The surface this binder covers is an exposed strand edge and the helix lying beside it, with hydrophobic side chains between them and charged ones along the margins. It belongs to a DUF3194 domain-containing protein from unclassified Candidatus Bathyarchaeota.

Target sequence: MEGSDVPRITADIMEEICEIAEKSARRFLLSKIPSNRLRDIDFSINVEGDIPLNVEMELKVTLTRTHAREVLSQVNLEELIDEALKRAFTAVESYLRDRRLGYSL

Our starting point is a 79-residue minibinder whose first strand pairs with that edge: SPEVHRYAMAQDEDGKHFILFKIDKDTGEIDAFSFDKKKNRWVPADHKILSVDEKNGEITLEVTLPSGEKVKVKLVLSQ

Here is the predicted structure of the unmutated complex.
């Protein structure tokens, strides 16, 4: 039983969740696509609630114009973006579980 | 052109399980995944939409966990 009335998902925790998610997704994408072929990796995350917790992520990947056709012929970009997001959520779930955040006791 | 993918993770009503949802950018169709701790990965999970509150962007789903347990999840999507 918690003995505190303070929300467990604080602004600092939300910032850590965002950082962990973006870091995981970006690391994975850069391991598969050379950085000079990526124009932009735009990561959007929304965290709401406490119990229940809701986390939404959107990932937008823009390739450089000069390399886009070549990259798309060599990799399945849709699958890479899906895997990057799944890895981001795995990292977030692990963080929450380790700190017992967003779970009912 | 850019590739945009949208995922959301939501808890069941008891706050015991996280369920991951992929939302198709074109159709709004939803795929569900539960976390397999032994494999350390998200695996497909059967789901059923129970209700939709379009005004508030809320979808209530029943998801079947790998154990066969059924859980109810409210998914809230930003506009």
């Amino acid at each position: 039983m918690e003995g505190s009335d303070v929300p467990r998902i604080t602004a600092d925790i939300m910032e850590e969740i965002c950082e962990i998610a973006e870091k995981s997704a970006r690391r994975f994408l850069l391991s598969k696509i050379p950085s000079n072929r990526l124009r932009d990796i735009d990561f959007s995350i929304n965290v709401e609630g406490d119990i229940p917790l809701n986390v939404e992520m959107e990932l937008k990947v823009t390739l450089t114009r000069t390399h886009a056709r070549e990259v798309l012929s060599q990799v399945n970009l849709e699958e890479l973006i899906d895997e990057a997001l799944k890895r981001a959520f795995t990292a977030v779930e692990s963080y929450l579980r380790d700190r017992r955040l967003g779970y009912s006791l | 052109s850019p590739e945009v993918h949208r995922y959301a993770m939501a808890q069941d009503e008891d706050g015991k399980h996280f369920i991951l949802f992929k939302i198709d950018k074109d159709t709004g169709e939803i795929d569900a995944f539960s976390f397999d701790k032994k494999k350390n990965r998200w695996v497909p999970a059967d789901h059923k939409i129970l209700s939709v509150d379009e005004k508030n962007g809320e979808i209530t789903l029943e998801v079947t966990l790998p154990s066969g347990e059924k859980v109810k999840v409210k998914l809230v999507l930003s506009q």

All structures and binding effects here are computed, and only experiments could confirm them. Each mutant is built on the best design so far, the template, and replaces it only by scoring above it. Swaps always name binder residues.

## R6A+Y7T

We begin in the pairing strand. R6 forms a salt bridge with target E56, while Y7 hydrogen-bonds to D82 and rests against L85, K86 and F89 on the helix. Predicted affinity falls sharply. The backbone pairing survives, but the salt bridge and the contacts with D82 and K86 vanish. Either swap could be responsible.

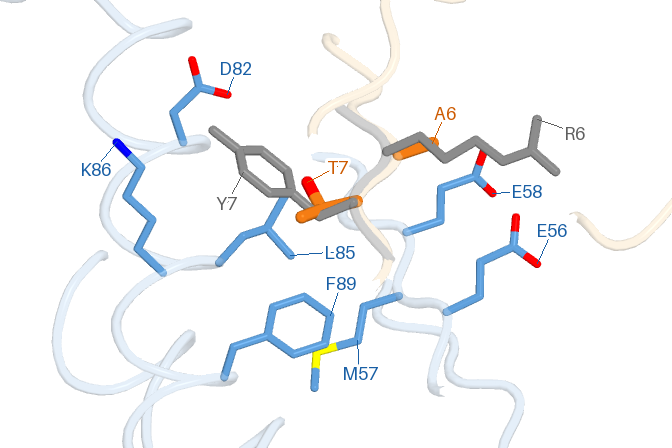
R6A+Y7T near target E56, D82 and F89, with old side chains gray, new ones orange and target residues blue. In every panel, a dashed line is a polar contact in that particular model; the discussion ignores those that don't recur across predictions.

## Y7L

Now only the tyrosine against the helix changes. The mutant scores about level with the template. Leucine keeps target L85 and F89 while giving up D82 and K86, suggesting that hydrophobic contact matters more here than the hydroxyl.

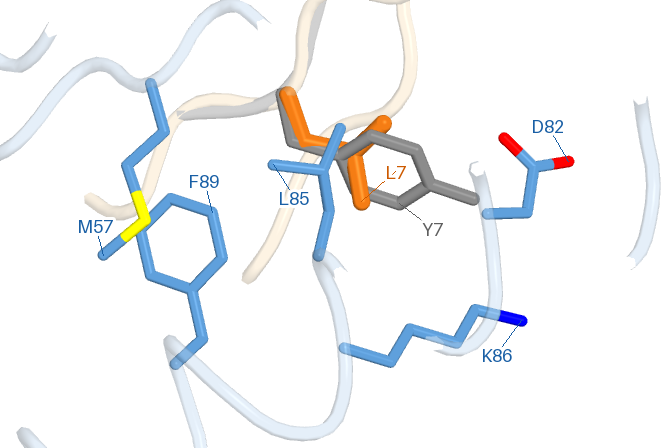
Y7L beside target D82, L85, K86 and F89.

## M9F+Q11F

M9 lies against target V55 and F89, and Q11 hydrogen-bonds to the backbone at L53 and G102. This pair is predicted to bind far more weakly. F9 reaches additional residues, V92 and L96, but position 11 loses all its hydrogen bonds. Extra greasy contact may be poor compensation, although the swaps cannot be separated.

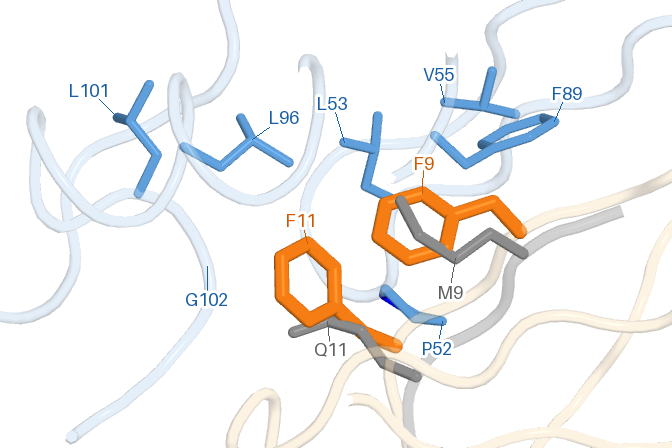
M9F+Q11F among target L53, V55, F89 and G102.

## M9Y

Here tyrosine alone replaces the methionine touching target V55 and F89. Predicted affinity decreases. The ring keeps both neighbors and adds L96, so lost contacts are no explanation. Perhaps it is too rigid or bulky for this space.

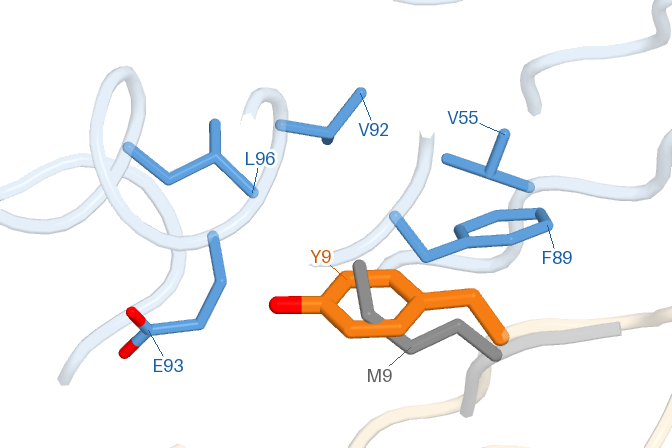
M9Y with target V55, F89 and L96.

## A8M

Next door, the small A8 sits against target E56. Lengthening it is expected to hurt. Methionine still touches E56, but backbone hydrogen bonds from binder E3 to V61 and from binder S78 to E56 disappear, possibly because the added bulk disturbs the strand pairing.

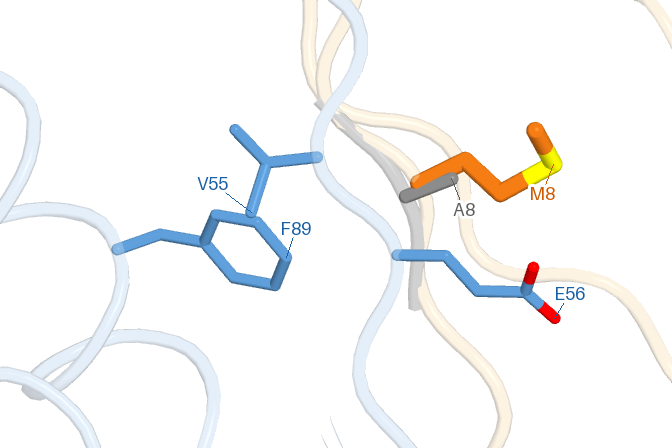
A8M next to target V55 and E56.

## M9V

Back at M9, between target V55 and F89, we try valine. It scores far below the template. The backbone bond to V55 remains, but the side chain now meets only F89 and is probably too short to fill the gap.

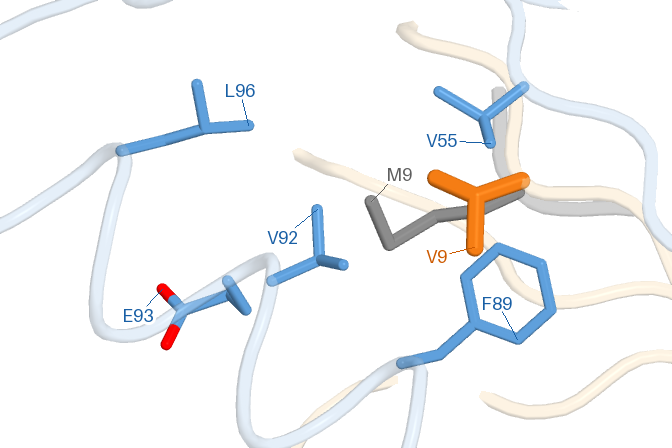
M9V facing target V55 and F89.

## F18L

On the binder's second strand, F18 touches target L53, L96 and Y103. With leucine, predicted affinity is essentially unchanged. It retains Y103 and trades the other two for E93, so a ring seems optional.

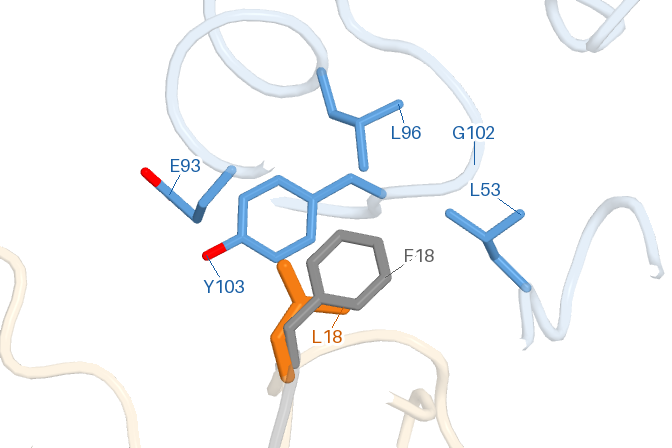
F18L amid target L53, E93, L96 and Y103.

## R6H+M9I

These swaps alter the salt bridge to target E56 and the contact with V55 and F89. Together they are predicted to bind much more weakly. Histidine offers E56 a hydrogen bond instead, and isoleucine keeps methionine's partners. Lost charge, changed shape or both may be the cause.

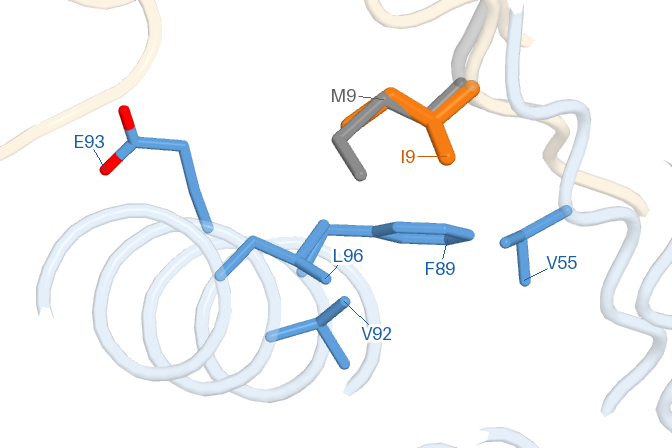
The M9I swap near target V55 and F89.

## L20F

L20, also on the second strand, leans on target F89. Phenylalanine brings a steep fall in predicted affinity. It adds contact with K86, yet binder P2 and E3 lose their contacts with K60, V61 and L77. The larger ring may shift the binder and loosen that end of the pairing.

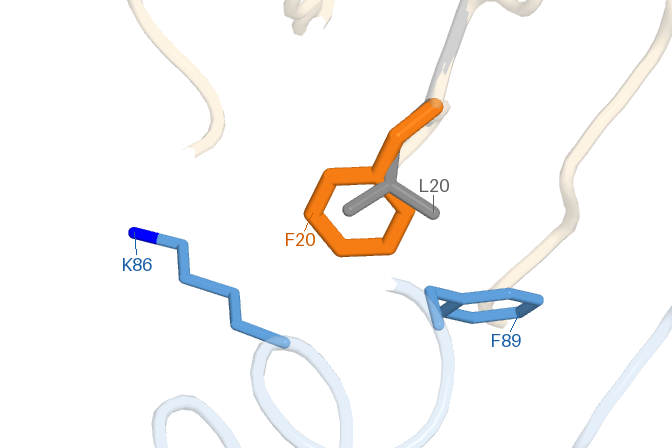
L20F against target K86 and F89.

## V4Q+F18Y

V4 lies across target E58 and K60, and F18 meets L53, L96 and Y103. The mutant scores below the template. Both new residues keep those partners, and Q4 adds a hydrogen bond to E58, but binder P2 and E3 slip away from K60 and I81. Neither swap can be singled out.

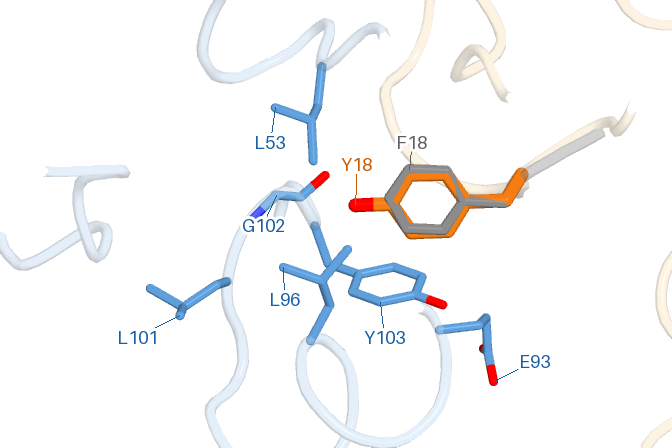
The F18Y swap with target L53, L96 and Y103.

## K25L+K37R

We turn to two loop lysines: K25 has no lasting contact, and K37 only grazes target R97. Predicted affinity rises, and this mutant becomes the template. R37 forms a salt bridge with E93 and lies against R97 despite their shared charge. L25 just brushes E58, while binder R6 gains a salt bridge to that glutamate. The new charge pairs plausibly help, but the credit belongs to the swaps jointly.

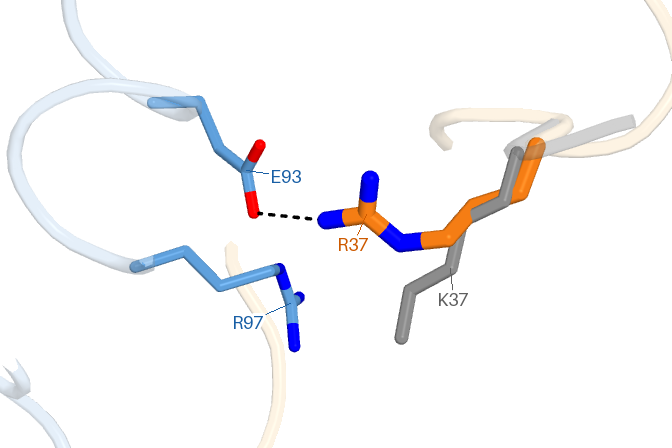
The K37R swap beside target E93 and R97.

## V76S

On the seventh strand, V76 touches target N54 and makes a backbone hydrogen bond to it. Serine scores about the same, so the template stays. Little contact with N54 remains, which suggests this peripheral interaction contributes little.

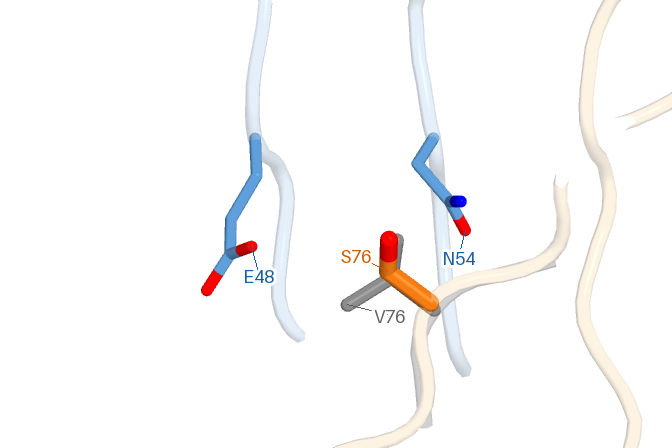
V76S near target E48 and N54.

## E3V

E3 pairs with the backbone of target V61 and sits against L77, I81 and the like-charged E78. Valine is predicted to bind more tightly, and we carry it forward. It keeps all these contacts, probably relieving repulsion from E78 while better suiting the two hydrophobic neighbors.

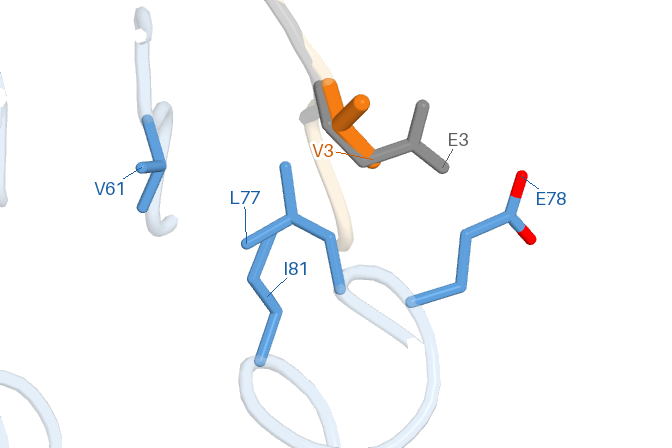
E3V with target V61, L77, E78 and I81.

## M9I

Isoleucine now replaces M9 on its own, at the site bounded by target V55 and F89. Predicted affinity falls, although both contacts persist. Given that valine and tyrosine also fare poorly, methionine's long, flexible, unbranched chain may simply fit best.

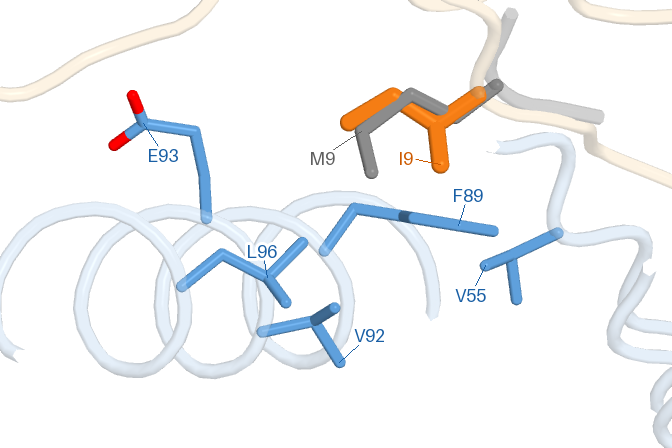
M9I between target V55 and F89.

## L25A+L77Q

Binder L25 and L77 only skim target E58 and E56, respectively. Replacing both is expected to hurt. Neither new residue holds a contact, but such faint losses hardly explain the result, and we cannot tell which swap matters.

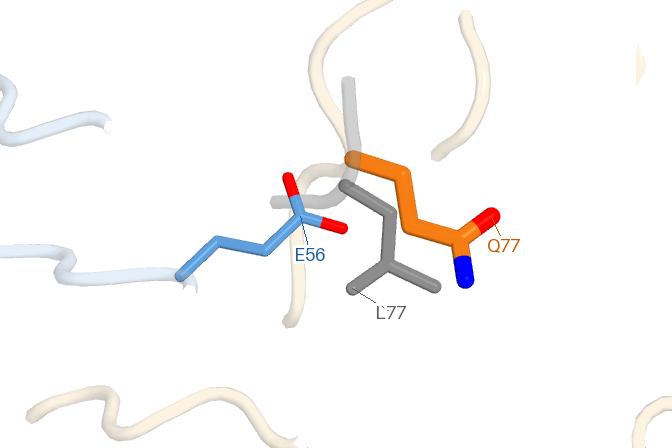
The binder's L77Q swap near target E56.

## H5R+N40L

H5 touches target E78 and I81 and hydrogen-bonds to D82, while N40 scarcely reaches T90. Predicted affinity holds roughly steady, and we keep the template. R5 forms salt bridges with E78 and D82, L40 has no lasting partner, and binder R6 loses some contact with E58. New salt bridges evidently do not guarantee a predicted gain.

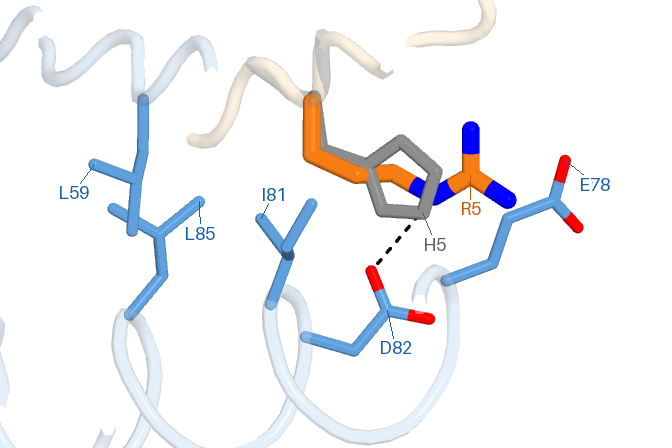
The H5R swap alongside target E78, I81 and D82.

## P2W+W42D

P2 rests on target K60. W42, on the fourth strand, covers K86 and F89 and hydrogen-bonds to T90 and the K86 backbone. This mutant scores far below the template. W2 adds contact with T62, but D42 hardly reaches the helix, and binder R37 loses its salt bridge to E93. Removing the large ring is the likelier cause, though it is not tested alone.

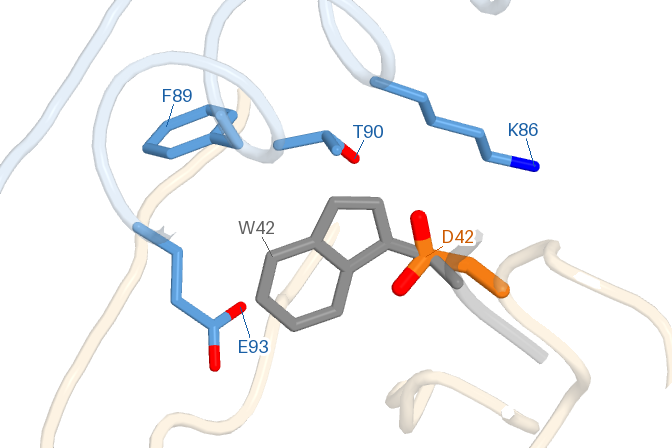
The W42D swap opposite target K86, F89, T90 and E93.

## What this surface asks for

The best design carries E3V+K25L+K37R and scores far above the start, with a confidently modeled interface.

Final sequence: SPVVHRYAMAQDEDGKHFILFKIDLDTGEIDAFSFDRKKNRWVPADHKILSVDEKNGEITLEVTLPSGEKVKVKLVLSQ

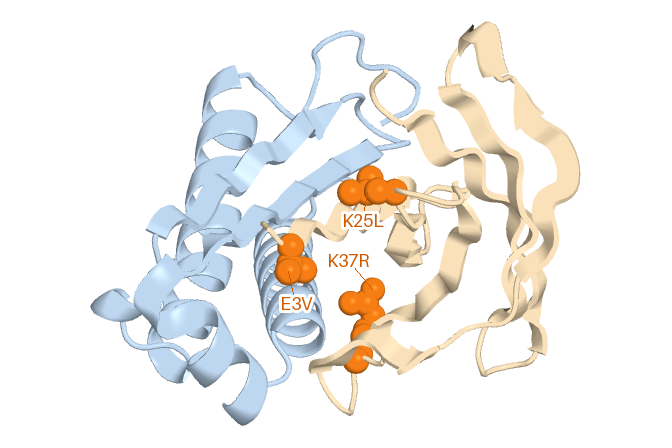
The final complex, with the target pale blue, the binder pale orange and the changed side chains as orange spheres.

The predictions favor a binder strand paired along target L53 to V61, with hydrophobic side chains gathered around F89. Along that strand, they favor valine over glutamate at binder position 3, a small residue at 8 and methionine at 9, while either tyrosine or leucine serves at 7. Behind it, leucine suits position 20, and either phenylalanine or leucine suits 18.

Evidence from paired swaps is less direct, but supports keeping binder R6 by target E56 and E58, Q11 for its hydrogen bonds, W42 against the helix, and L25 together with R37, which reaches target E93. The models argue against negative charge beside target E78, extra bulk at binder positions 8 and 20, and rings or branched side chains at 9.